Scientist: The target is the Gnk2-homologous domain of Arabidopsis thaliana cysteine-rich repeat secretory protein 26. The site is a face of beta strands with flanking loops, which a 70-residue minibinder meets with three helices and a strand.

Target sequence: YKRMFYMQNPTNVTNDPKRFEDKRRDLLHKLMLEATKDSKENGAKGLLYAVGEMRIGRNKMYAMVQCTQDLWQTGCHVCLEWITQMKYGEFFYRKPGGRVCGRSCSFRYELYPF

Starting binder: ESPETRRIWSRSLAITLPYMRRGRAIDEAGSPDAEAGLLRLAKDLLRASAEANGDAPSRAALGYRITPVV

Backbone model:
């Protein structure tokens, strides 16, 4: 998980940045659980992913999480938990959009559909 | 269920995976140029993502700050 890159919208949300951060973490956490609990619907071990959206005030947040095809369900959960909940949270504080691309997993969120 | 939402989600998922695998290959090669390679790869991913969506917010994302982690 050491070598990767992340991308940040250079602007900041101005209203209630703590609530915004909590909502981002909630959405990404739900997608992580969905990607690692419900991956059996594809029947293949390599394609673990989830996409979703959440209303935040007058905006809507759109997000995705994804693991590479060589991961298994448990490895995907560890990777996504690291990037969404533990390592990069402070880098995206008050950011309206961003993306992390790791060796084995990635996430992205924006305030527009992608 | 919107067909546009499904296509957008499918495109983003399909676009990202090849770039993650290429990033891993750069990391595993251990090149002294790894940071520059990751930065170039990240810029290519942003460009491909913006082209796939084709809308103003996606094009504005071309101005995102990119930080390689080494």
């Amino acid at each position: 998980y050491k070598r990767m890159f992340y991308m940040q919208n250079p602007t900041n949300v101005t209203n209630d940045p703590k609530r915004f951060e909590d909502k981002r973490r909630d959405l990404l956490h739900k997608l992580m659980l969905e990607a690692t609990k419900d991956s059996k619907e594809n029947g293949a071990k390599g394609l673990l992913y989830a996409v979703g959206e959440m209303r935040i005030g007058r905006n809507k947040m759109y997000a995705m999480v994804q693991c590479t095809q060589d991961l298994w369900q448990t490895g995907c959960h560890v990777c996504l938990e690291w990037i969404t909940q533990m390592k990069y949270g402070e880098f995206f504080y008050r950011k309206p959009g961003g993306r992390v691309c790791g060796r084995s997993c990635s996430f992205r969120y924006e305030l527009y559909p992608f | 269920e919107s067909p546009e939402t499904r296509r957008i989600w499918s495109r983003s998922l399909a676009i990202t995976l090849p770039y993650m695998r290429r990033g891993r290959a750069i990391d595993e090669a251990g090149s002294p140029d790894a940071e520059a390679g990751l930065l170039r790869l990240a810029k290519d991913l942003l460009r491909a993502s913006a082209e796939a969506n084709g809308d103003a917010p996606s094009r504005a994302a071309l101005g995102y700050r990119i930080t390689p982690v080494v």

Colleague: All structures and binding effects here are computed estimates, untested by experiment. Each trial changes the reference, meaning the best design so far, and is compared with it.

Scientist: The first trial is A61I+Y64F+R65P. In the binder, Ala61 of helix 3 grazes target Tyr112, loop residue Tyr64 hydrogen-bonds to target Asn9 and Glu110, and strand residue Arg65 pairs backbones with target Gln8. Is the prediction affinity-enhancing, affinity-reducing or affinity-neutral?

Colleague: Affinity-reducing. The binder shifts, losing those hydrogen bonds and its Thr67 pairing with target Tyr6, which Ile61 takes over. Proline lacks a backbone NH and phenylalanine a hydroxyl, so either could unsettle the strand.

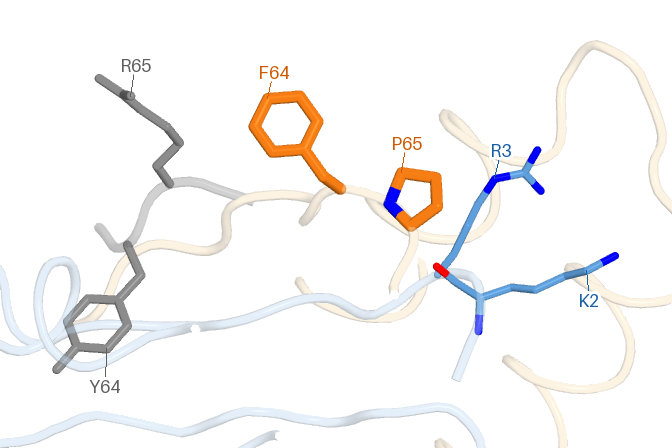
Y64F and R65P near target Lys2 and Arg3, with the old binder overlaid on the new pose, old side chains gray, new ones orange and target residues blue. Only one of the repeated predictions is pictured each time, with dashes for its possible hydrogen bonds; the description keeps to bonds found in a majority of the models.

Scientist: In helix 1, Leu13 touches target Tyr49, Val51, Met64 and Gln66. In helix 2, Leu41 grazes target Phe5, while Leu45 meets Phe5, Met7 and Arg99. Is L13M+L41M+L45V predicted to hold the target more firmly?

Colleague: No, less firmly. Met13 loses target Val51 and Met64, Met41 finds no lasting partner, and Val45 keeps only Met7. Thinner hydrophobic packing is the likely cost.

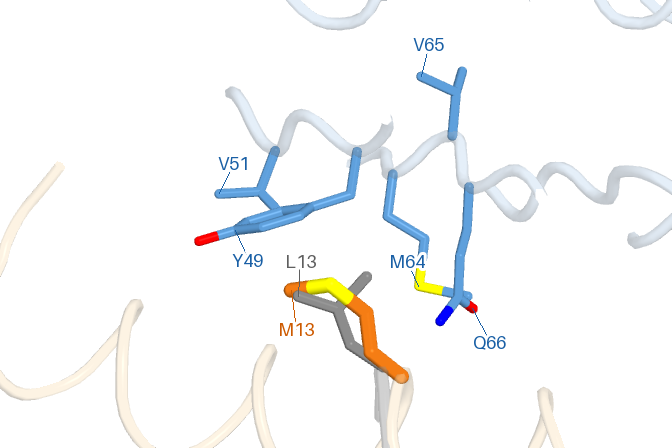
L13M beside target Tyr49, Val51, Met64 and Gln66.

Scientist: W9V+L13E+N53V changes that same Leu13, along with Trp9, which rests on target Val51, and Asn53 in helix 2, which hydrogen-bonds to the target's Pro113 backbone. Does predicted affinity go up or down?

Colleague: Neither direction, it seems. Glu13 keeps only target Tyr49, but Val9 reaches Val51 and Met64, and Val53 meets Phe114. The new nonpolar contacts may offset the losses.

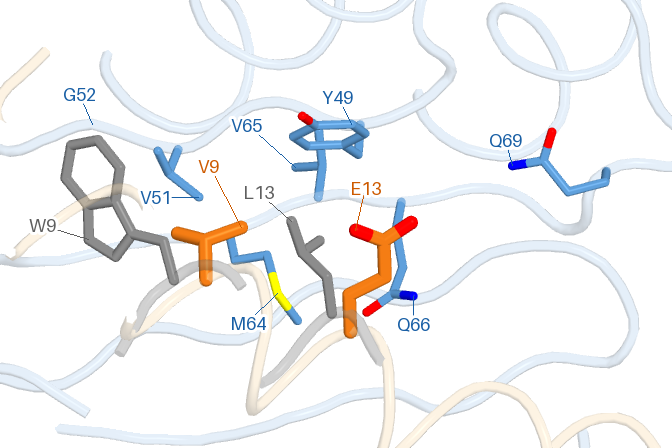
L13E and W9V near target Tyr49, Val51, Met64 and Gln66.

Scientist: Ala42 in helix 2 touches target Phe5, loop residue Asp55 skims target Pro113, and strand residue Val69 lies against target Met4 and Tyr6. Where does A42V+D55L+V69M stand in modelled binding?

Colleague: Level with the reference. Val42 adds target Met7, Leu55 meets Tyr112, and Met69 adds Phe5 and Tyr88. However, binder Glu28 loses its salt bridge to target Arg103, perhaps cancelling the extra packing.

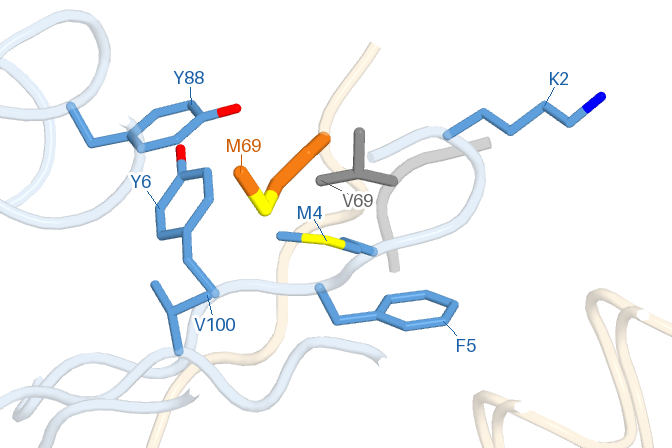
V69M among target Met4, Phe5, Tyr6 and Tyr88.

Scientist: Besides making hydrogen bonds, binder Tyr64 lies against target Met7 through Pro10 and Glu110. True or false: Y64S alone strengthens predicted binding.

Colleague: False; it gets far weaker. The variant cannot be placed confidently, so its contacts are unknown. Serine is probably too short to replace a ring that anchors the loop leading into the strand.

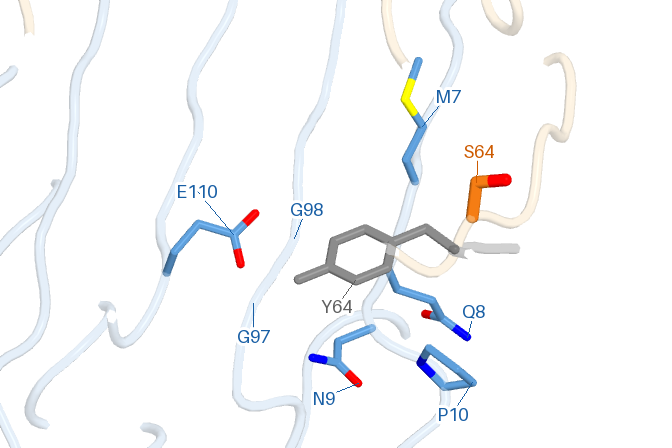
Y64S with target Met7, Gln8, Asn9, Pro10 and Glu110.

Scientist: L41V shortens the helix 2 leucine that only brushes target Phe5. How would you categorise its predicted effect on affinity?

Colleague: Affinity-enhancing, so this variant replaces the start as the reference. Val41 settles against target Phe5, while binder Met20 trades target Thr68 for Met4. The compact branched side chain may fit the aromatic ring better than leucine does.

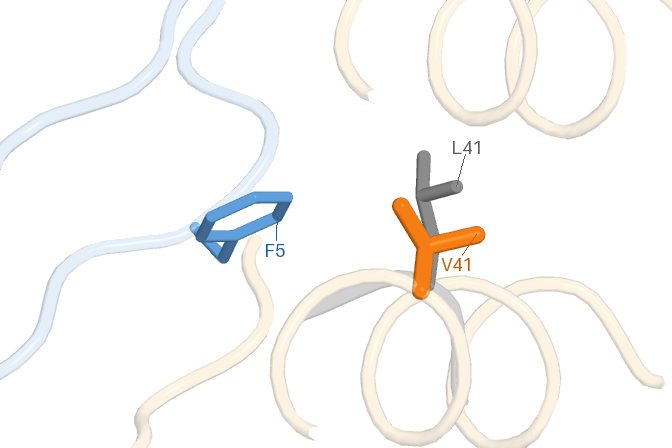
L41V beside target Phe5.

Scientist: Ile66, in the binder's strand, makes only glancing contact with target Tyr6 and Met7. Is the target expected to be bound more firmly with I66L?

Colleague: No, less firmly. Leu66 gains packing against target Met7, but binder Met20 and Leu38 lose target Met4 as other contacts rearrange. Beta-branched residues generally favor strands, so isoleucine may hold this segment in better shape.

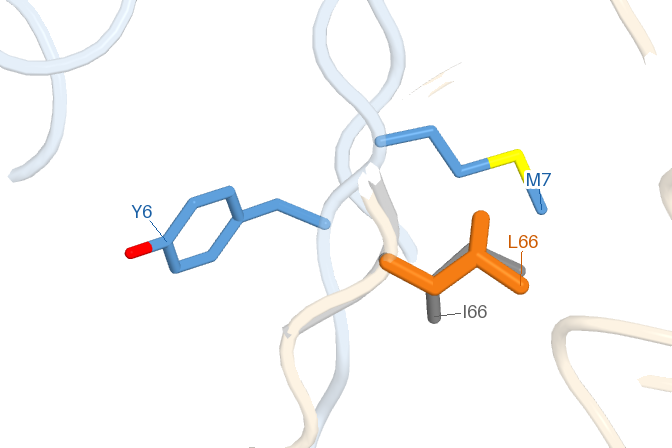
I66L next to target Tyr6 and Met7.

Scientist: Asp27 and Glu28 in helix 1 both form salt bridges with target Arg103. Which way does D27T+E28R push computed affinity?

Colleague: Neither way, apparently. Both bridges go, and Arg28 puts a positive charge near target Arg103. Binder Ser12 gains a hydrogen bond to the target's Phe114 backbone, which may compensate, or the bridges may simply contribute little.

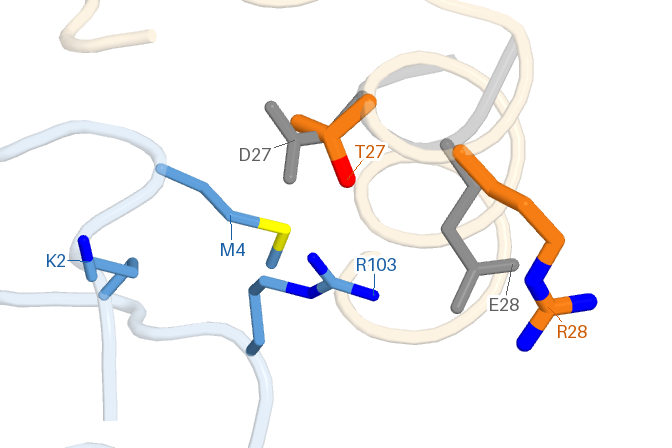
D27T and E28R near target Lys2, Met4 and Arg103.

Scientist: Thr16 in helix 1 lightly touches target Met64, Gln66, Cys101 and Ser106, and binder Asp55 skims target Tyr112 and Pro113. Where does T16H+D55I rank for predicted binding?

Colleague: Far behind the reference. His16 meets target Met64 and hydrogen-bonds to Arg99, and Ile55 rests on Tyr112. Yet binder Leu17, Met20 and Leu45 each lose a partner. Histidine may crowd the interface, although this trial does not isolate it.

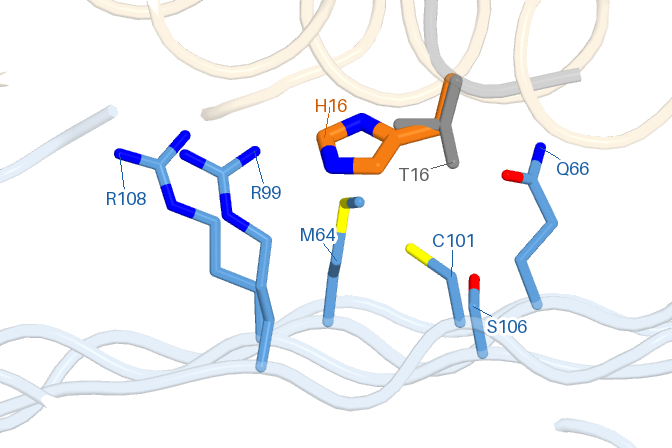
T16H among target Met64, Gln66, Arg99 and Cys101.

Scientist: Binder Arg65 pairs with target Gln8 through the backbone. True or false: R65E is predicted to strengthen binding.

Colleague: False; modelled binding gets weaker. Glu65 retains the pairing and adds contact with target Pro10, so the contacts don't explain the drop.

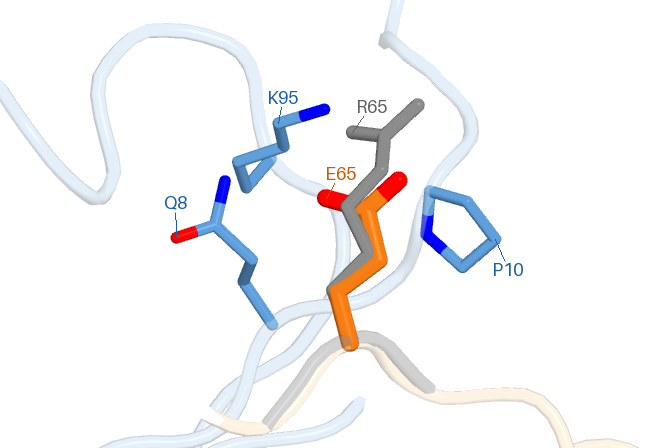
R65E with target Gln8, Pro10 and Lys95.

Scientist: Along helix 1, Ile8 touches target Phe114, and Trp9 covers target Val51, Gly52, Tyr62 and Phe114. Binder Arg24 bonds to target Thr68, Asp70 and the Arg103 backbone. Which predicted category fits I8K+W9R+R24K?

Colleague: Affinity-neutral. Lys8 still touches target Phe114, and Arg9 keeps Val51 while forming a salt bridge with Glu53. That may balance the lost aromatic packing and the polar bonds that Lys24 fails to keep.

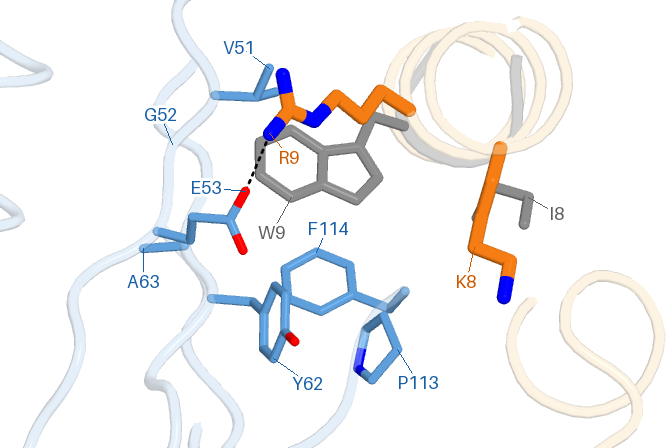
W9R and I8K near target Val51, Glu53, Tyr62 and Phe114.

Scientist: Binder Leu13 sits on the target patch around Val51 and Met64. Gly23 in helix 1 grazes target Met4, and Ser58 in helix 3 grazes target Tyr112. Does L13T+G23Y+S58Q bind more firmly in the predictions?

Colleague: No, far less firmly. Thr13 keeps only target Gln66, Tyr23 spreads over Arg3 to Phe5, Gly102 and Arg103, and Gln58 meets Tyr112 and Phe114. Helix 2 loses contacts with target Met4 and Phe5, so tyrosine's bulk may displace it, though the blame could be shared.

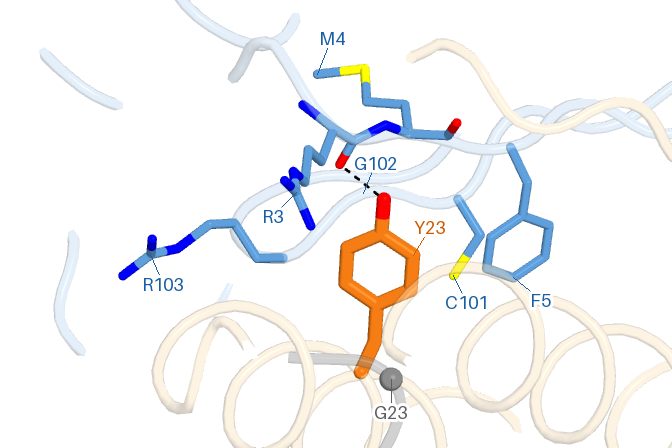
G23Y among target Arg3, Met4, Phe5, Gly102 and Arg103.

Scientist: E1S+G23V changes that same glycine and the binder's terminal Glu1, which hardly reaches target Glu53. Does expected affinity move up or down?

Colleague: Up, and both changes join L41V in the reference. Val23 nestles against target Phe5, Gly102 and Arg103, while Ser1 remains peripheral. Filling that space with a modest nonpolar group is the likelier cause, though neither change is tested alone.

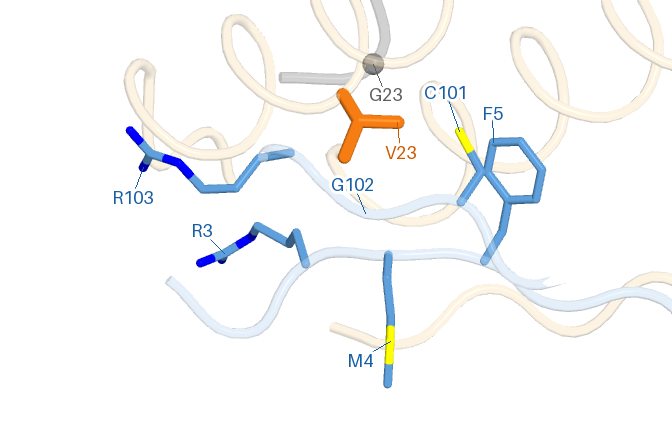
G23V beside target Phe5, Gly102 and Arg103.

Scientist: Binder Thr16 skims the target's strands. In helix 2, Ala34 touches target Arg3 and Ser49 hydrogen-bonds to target Arg99. Where do the predictions place T16V+A34S+S49R?

Colleague: Behind the reference. Val16 and Ser34 make only faint contact, and Arg49 gives up the hydrogen bond while approaching target Arg99 and Arg108. Repulsion between positive charges plausibly contributes.

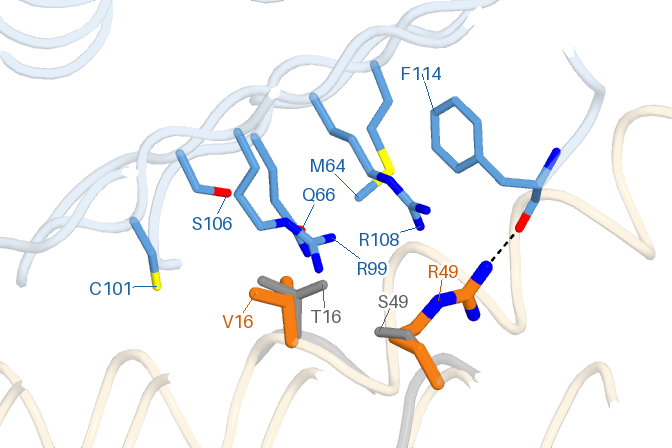
S49R and T16V near target Gln66, Arg99, Ser106 and Arg108.

Scientist: In helix 1, Ile8 rests on target Phe114 and Tyr19 brushes target Cys101, while Leu45 in helix 2 meets target Phe5 and Arg99. True or false: I8K+Y19H+L45I strengthens computed binding.

Colleague: True, predicted binding improves, and all three enter the reference. Lys8 adds target Pro113, while His19 and Ile45 keep their predecessors' partners. Binder Thr5 also gains target Tyr62. The start of helix 1 may sit better, but other contacts are lost and no single change can take the credit.

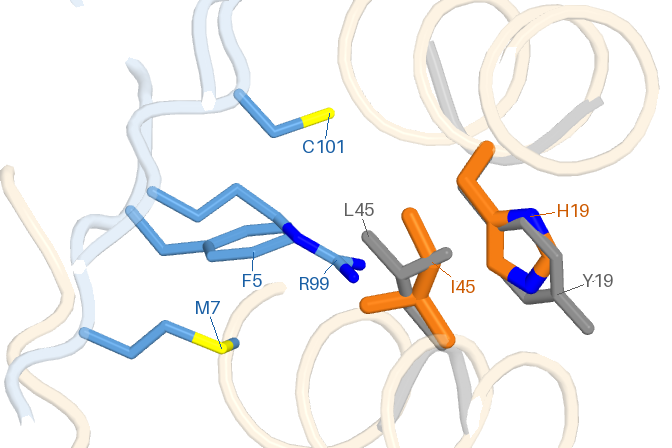
L45I and Y19H with target Phe5, Met7, Arg99 and Cys101.

Scientist: T5I+Y64F changes that Thr5 and binder Tyr64, which still covers target Met7 through Pro10 and hydrogen-bonds to Glu110. Is it predicted to be enhancing, reducing or neutral for affinity?

Colleague: Reducing. Ile5 adds target Pro113, but Phe64 loses Pro10 and Glu110. The missing hydroxyl is the likely reason, consistent with the earlier variant containing Y64F.

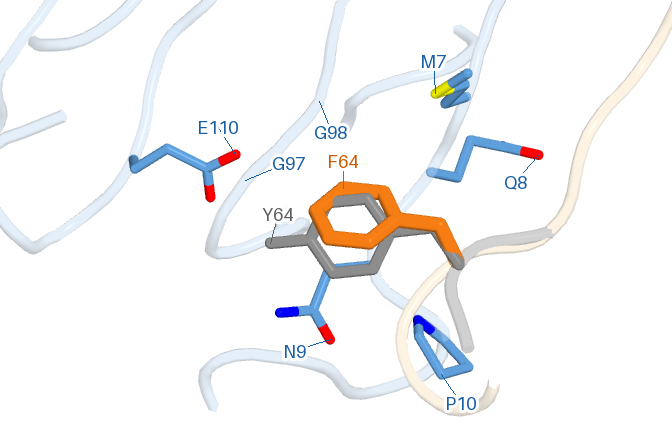
Y64F near target Met7, Gln8, Asn9, Pro10 and Glu110.

Scientist: Binder Ile45 touches target Phe5 and Arg99, and binder Arg65 pairs with target Gln8. Should we expect I45L+R65T to hold the target more firmly?

Colleague: No, about as firmly in the model. Leu45 adds target Met7 and Cys101, and Thr65 preserves the backbone pairing. This suggests that either leucine or isoleucine serves at 45, and that arginine is not essential at 65.

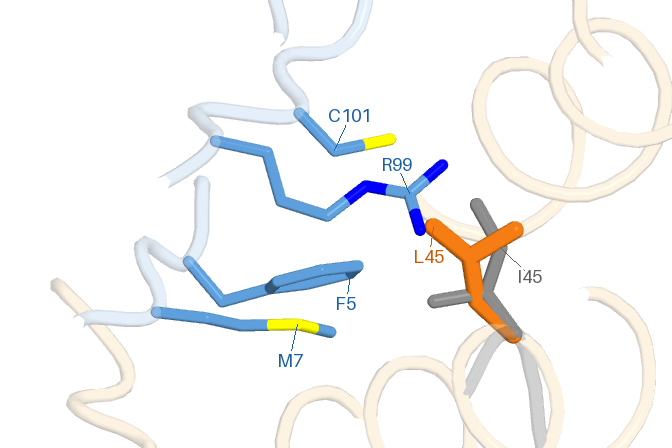
I45L among target Phe5, Met7, Arg99 and Cys101.

Scientist: Leu46 in helix 2 lies against target Met7. Does L46Y raise or lower predicted affinity?

Colleague: It lowers it. Tyr46 keeps that contact, and binder Tyr64 regains a hydrogen bond to target Asn9, but binder Pro57 leaves target Tyr112. The larger ring may nudge helix 3 aside.

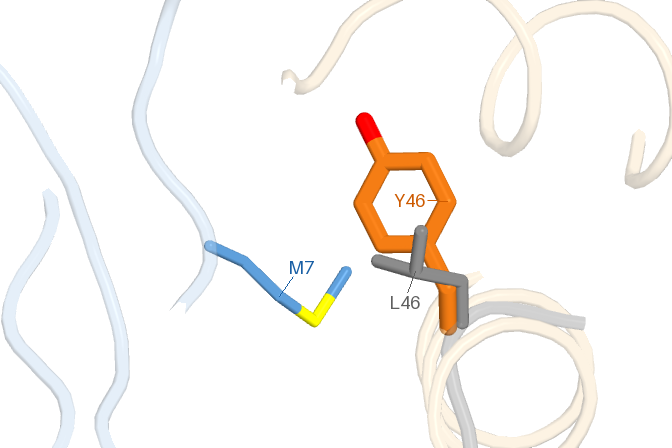
L46Y beside target Met7.

Scientist: Which design is best overall?

Colleague: The one carrying E1S+I8K+Y19H+G23V+L41V+L45I. It is predicted to bind far better than the start, with a confidently modelled interface.

Final binder: SSPETRRKWSRSLAITLPHMRRVRAIDEAGSPDAEAGLLRVAKDILRASAEANGDAPSRAALGYRITPVV

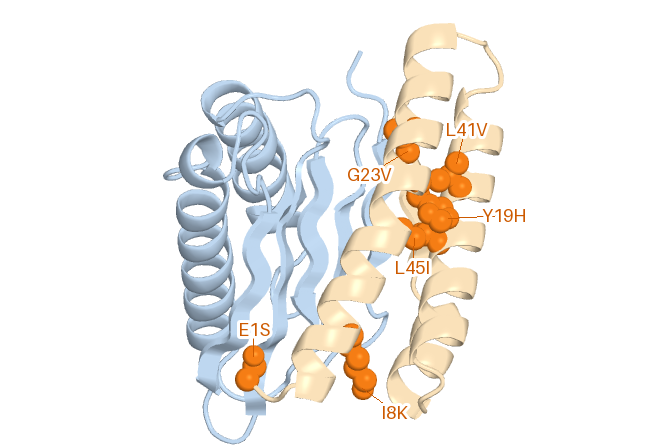
The final complex, with the target pale blue, the binder pale orange and side chains that differ from the start as orange spheres.

Scientist: What does this target want from a binder?

Colleague: The predictions favor tyrosine at binder position 64, offering both a ring and a hydroxyl for target Glu110. They favor a strand whose positions 65, 67 and 69 pair with target Gln8, Tyr6 and Met4, with isoleucine at 66. Around target Phe5, compact nonpolar side chains do well: valine at 41, probably valine at 23, and isoleucine or leucine at 45. Binder Trp9, Leu13 and Met20 cover the target's strands, though 9 and 13 tolerate some combined changes, as do the charged residues at 24, 27 and 28.

The predictions disfavor serine at 64, glutamate at 65, leucine at 66 and tyrosine at 46. Less certainly, since these come with other changes, they disfavor phenylalanine at 64, proline at 65, bulky rings at 16 or 23, and a positive charge at 49, where a small serine can hydrogen-bond to target Arg99.